The binder covers a largely helical surface of a DUF2478 domain-containing protein from Paracoccaceae, where a nonpolar patch lies beside a stretch of charged and polar side chains. The design is a 66-residue minibinder that meets this surface mainly through its third and fourth helices. All structures and binding outcomes here come from prediction, and none has been measured.

Target sequence: MAGGQSGNAAVYRSGGWCAVVAGQTSKGDIVKLGYIQCADRGQSDRILHHLATALRPSVISMTAPDADNGLMLHLWPDNIRVDISQNLGTQAGCTLDAGALEQAVAVMQRALERAPAGTPLIVNKFGKREAEGHGARSLIAEALSRDHPVILAVPAPTDAAFHAFAPDLGQKLLPDFQSLMDYLDVTRR

Starting binder sequence: VSDPNDAWLSWDFWPDAPLSPADAIKVRLLLAALAPQQGRRIRRRGRRLLNRFRRKAGLPPIPPDA

Every mutation is made in the binder, and each variant is built on and compared with the baseline, the best design up to that point.

## Variant 1: R45K

The R45K mutation is predicted to compromise affinity for the target. In helix 4, binder R45 packs against target Q109 and E113, hydrogen-bonds to the Q109 backbone and forms salt bridges with E113 and E142. Lysine keeps the salt bridges but loses the hydrogen bond and the E113 packing, suggesting that arginine's broad guanidinium group supplies more than charge. The starting design remains the baseline.

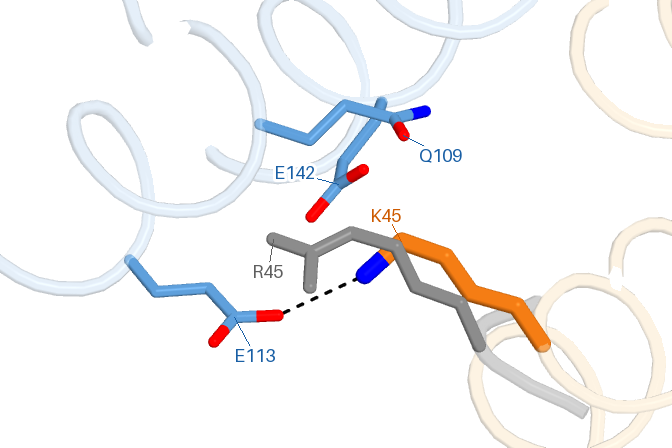
R45K with target Q109, E113 and E142; in close-ups the old side chain is gray, the new one orange and target residues blue. These views use one predicted model apiece and draw its polar contacts as dashes; the discussion ignores those that don't recur across predictions.

## Variant 2: L30I

Versus the baseline, the L30I variant is predicted to be an equally good binder. Leucine in helix 3 rests against target A141 and S145, whereas the β-branched isoleucine keeps only S145. The salt bridge from binder R48 to target E113 also disappears. These losses seem tolerable, but the mutation is not kept.

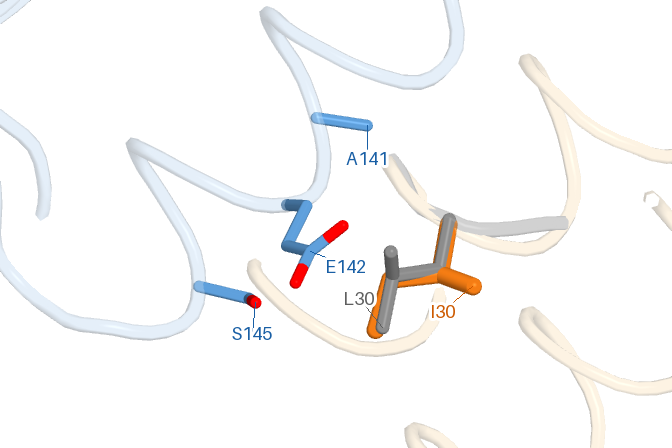
L30I with target A141, E142 and S145.

## Variant 3: P36N and R52M

Together, P36N and R52M are expected to make no difference to binding. Binder loop residue P36 sits against target G133, while asparagine only grazes E132, G133 and H134. In helix 4, methionine removes the positive charge near target R146 but finds no lasting partner, and binder R45 stops packing against target E113. Lost packing and relieved repulsion may cancel, or neither may matter much. The baseline is unchanged.

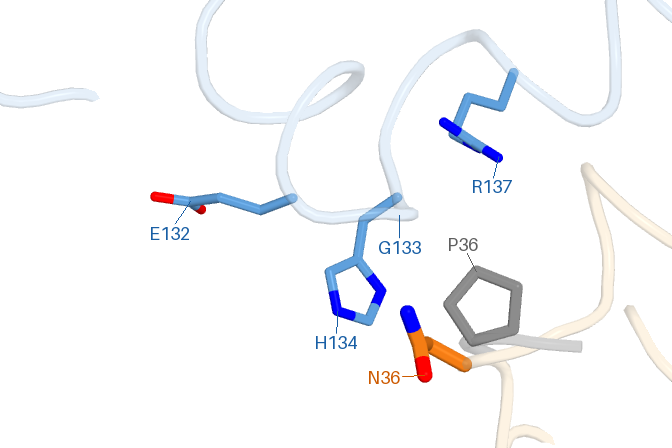
P36N with target E132, G133, H134 and R137.

## Variant 4: I25F

The I25F mutation is expected to weaken affinity for the target. Either side chain at this helix 3 position packs against target I30 and L169. However, binder L29 trades target A166 for A141, and binder A32 loses its packing with target F165. The bulkier ring may disturb how the helix sits on the nonpolar patch, and I25 is retained.

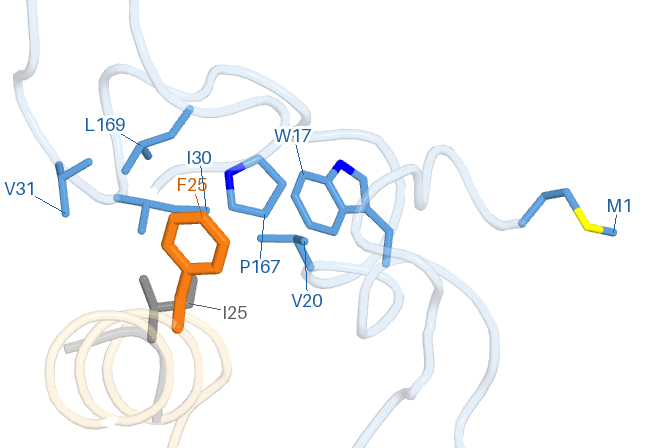
I25F with target M1, W17, V20, I30, V31, P167 and L169.

## Variant 5: P15K and I42T

Versus the baseline, the P15K/I42T variant is predicted to be the stronger binder. Position 15, in helix 2, has no persistent target contact as proline or lysine. In helix 4, I42 brushes target E102, and threonine brushes S138 instead. These contacts do not explain the gain, and neither mutation can be credited alone. Both enter the new baseline.

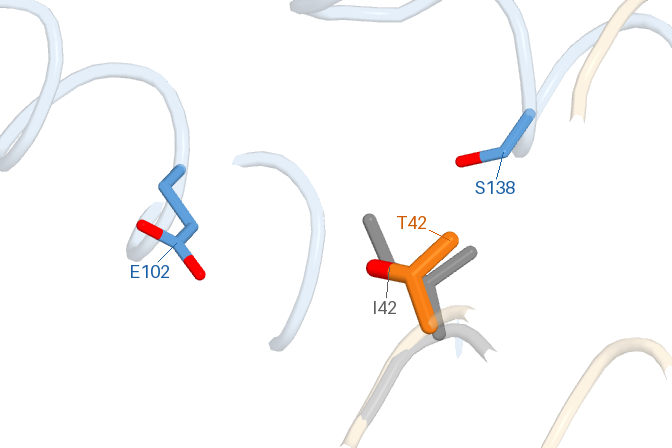
I42T with target E102 and S138.

## Variant 6: R45D and R52F

Combining R45D and R52F is predicted to impair binding. Aspartate gives up the packing and salt bridges of binder R45 and places a negative charge at the edge of target E142. Phenylalanine removes the like charge near target R146 without making a stable contact, while binder L30 gains packing with E142. Charge reversal at an acidic site is the likelier cause, though it is not isolated. Neither mutation is kept.

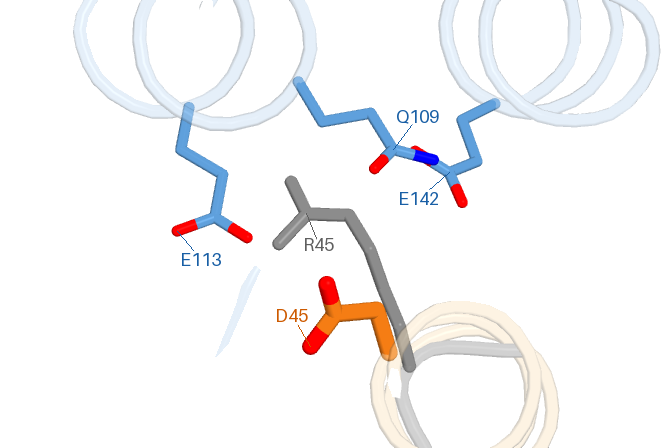
R45D with target Q109, E113 and E142.

## Variant 7: A33N

The A33N mutation lowers predicted affinity for the target. Alanine in helix 3 lies against target R137; asparagine also reaches S138 and A141 and hydrogen-bonds to the S138 backbone. Binder K26 and L49 pick up target V31 and R146, respectively, but binder L29 loses A166. The added contacts may not repay the cost of fitting a larger, polar group into a close approach. A33 stays.

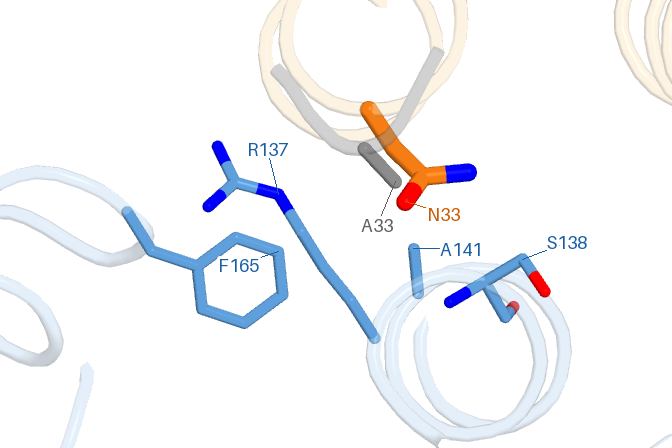
A33N with target R137, S138, A141 and F165.

## Variant 8: I25E and R45H

Relative to the baseline, the I25E/R45H variant is modelled as the weaker binder. Glutamate forms a salt bridge with target K27 but gives up isoleucine's packing with L169. Histidine packs against and hydrogen-bonds to target E142, yet lacks arginine's salt bridges and its reach to Q109 and E113. Binder A22 also leaves target I30, and binder R41 loses its hydrogen bond to Q109. Either mutation could be responsible, and both are discarded.

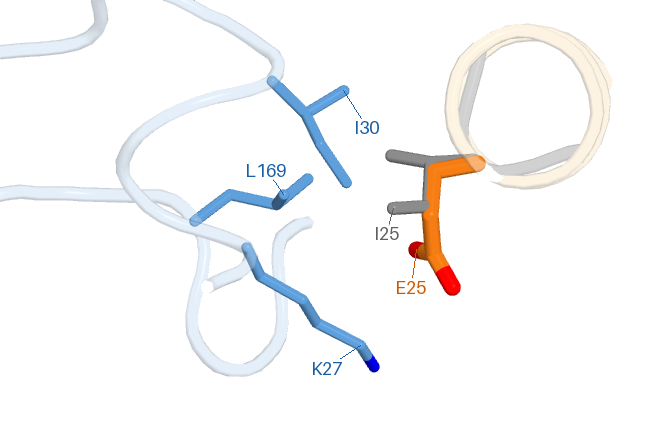
I25E with target K27, I30 and L169.

## Variant 9: R41L

R41L is expected to impair binding. Binder R41, in helix 4, hydrogen-bonds to target Q109, which the shorter, nonpolar leucine cannot do, and no steady contact takes its place. Binder A22 also loses its packing with target I30. The result suggests that a long hydrogen-bond donor suits this position, and R41 is retained.

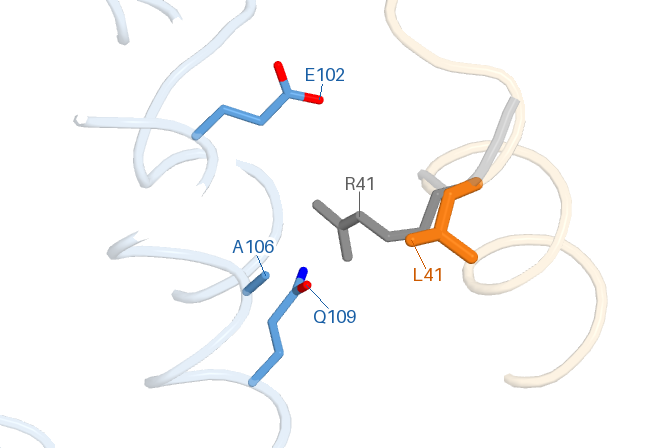
R41L with target E102, A106 and Q109.

## Variant 10: A22E

The A22E mutation is predicted to spare affinity for the target. Glutamate preserves the packing between this helix 3 position and target I30, although it brings a negative charge near target D147. The site appears to have room for a longer side chain, but the baseline keeps alanine.

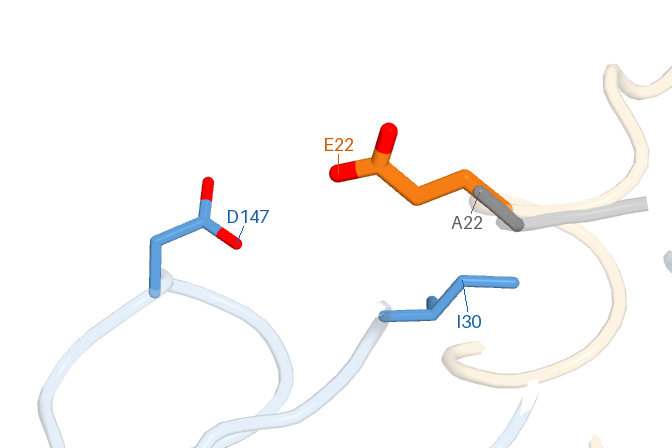
A22E with target I30 and D147.

## Variant 11: R45K and F53Y

Compared with the baseline, the R45K/F53Y variant is predicted to be the weaker binder. Lysine again preserves the salt bridges to target E113 and E142, but here packs against neither Q109 nor E113. In helix 4, tyrosine replaces phenylalanine's packing against target S145 with a hydrogen bond to its backbone, and binder R41 loses its bond to Q109. Given variant 1, R45K may suffice to explain the decline, leaving the effect of F53Y uncertain. Neither is carried forward.

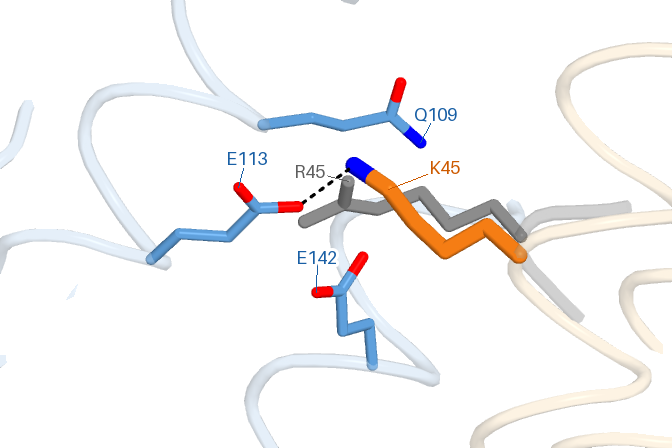
R45K with target Q109, E113 and E142.

## Variant 12: A33I and R52D

The combination of A33I and R52D is expected to weaken binding. Isoleucine extends the contact at position 33 from target R137 to S138 and A141, while binder L30 shifts from A141 to E142. Aspartate, though opposite in charge to target R146, forms no lasting pair with it. Crowding at position 33 would also fit the asparagine result, but R52D may contribute. The baseline stands.

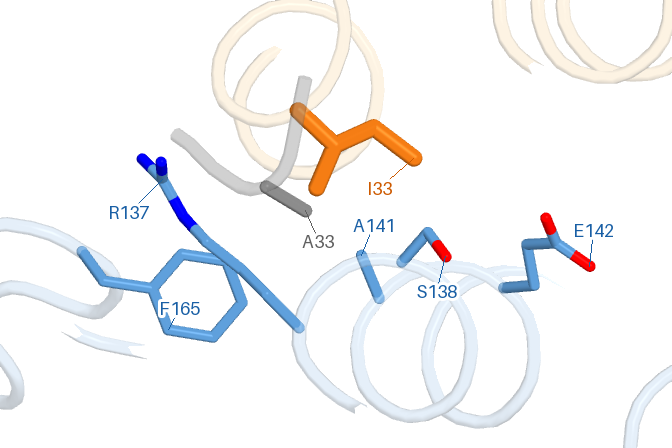
A33I with target R137, S138, A141, E142 and F165.

## Variant 13: R48L and F53W

The R48L and F53W mutations together compromise predicted affinity. Leucine removes a helix 4 salt bridge to target E113, and the larger tryptophan only skims target S145, where phenylalanine packs. The hydrogen bond from binder R41 to target Q109 is also lost. Variant 2 tolerates losing the same salt bridge, so that loss may not be the whole explanation. Neither mutation is adopted.

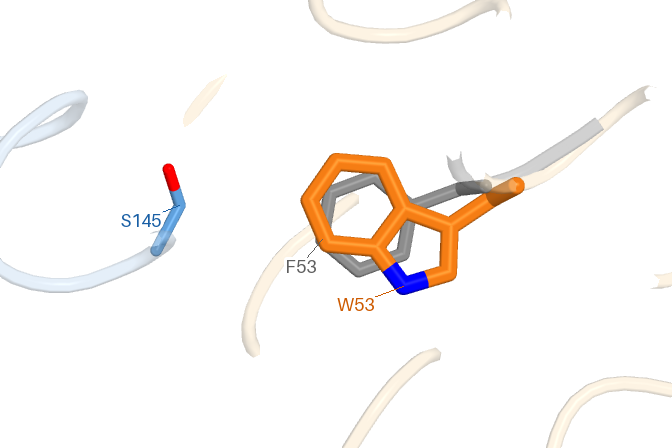
F53W with target S145.

## Variant 14: L49A

Against the baseline, the L49A variant is modelled as the stronger binder. Leucine in helix 4 presses on target E142, whereas alanine makes no sustained contact. Binder L30 now packs against E142, and binder R41 against target A106, despite approaching the like-charged R110. Removing a bulky hydrophobic group from beside a carboxylate may let the helices settle more favorably. L49A joins the baseline.

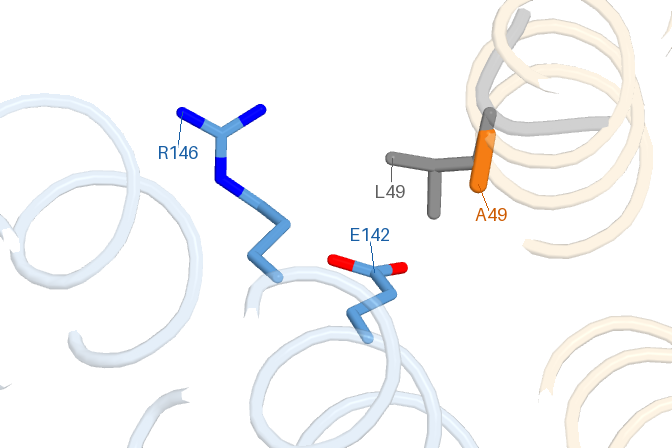
L49A with target E142 and R146.

## Variant 15: P63A

P63A is predicted to make no difference to binding. This position lies in a loop near the binder's C-terminus, and neither proline nor alanine engages the target consistently, which fits the neutral outcome. Proline is retained.

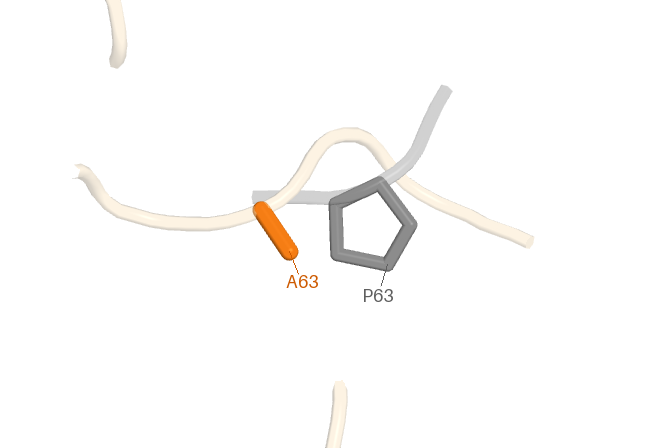
P63A, with no target residue near enough to be drawn.

## Final design and interface preferences

The best design is variant 14, carrying P15K, I42T and L49A. It is predicted to bind more strongly than the starting design, and its interface is modelled with confidence.

Final binder sequence: VSDPNDAWLSWDFWKDAPLSPADAIKVRLLLAALAPQQGRRTRRRGRRALNRFRRKAGLPPIPPDA

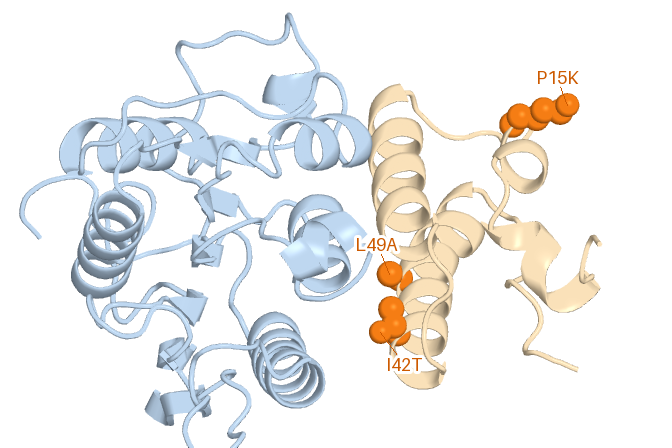
The final complex, with the target pale blue, the binder pale orange and side chains that differ from the start shown as orange spheres.

The predictions favor aliphatic side chains in helix 3. Binder I25 covers target I30 and L169, L30 rests on A141, E142 and S145, and the unvaried L29 spans A141, L144, F165, A166 and L169. Alanine suits position 33, against target R137. Two other unvaried binder residues add polar contacts, K26 to target D147 and the A32 backbone to R137.

In helix 4, the predictions favor arginine at 45, between target E113 and E142, arginine at 41 for Q109, and alanine over leucine at 49. Binder R48, paired with target E113, and F53, against S145, are reasonable to keep, although their replacements appear only in combinations. Positions 22 and 63 seem tolerant. The changes to avoid, on this computed evidence, are replacing R41 or R45, placing an aromatic ring at 25, and enlarging position 33, even when that adds contacts.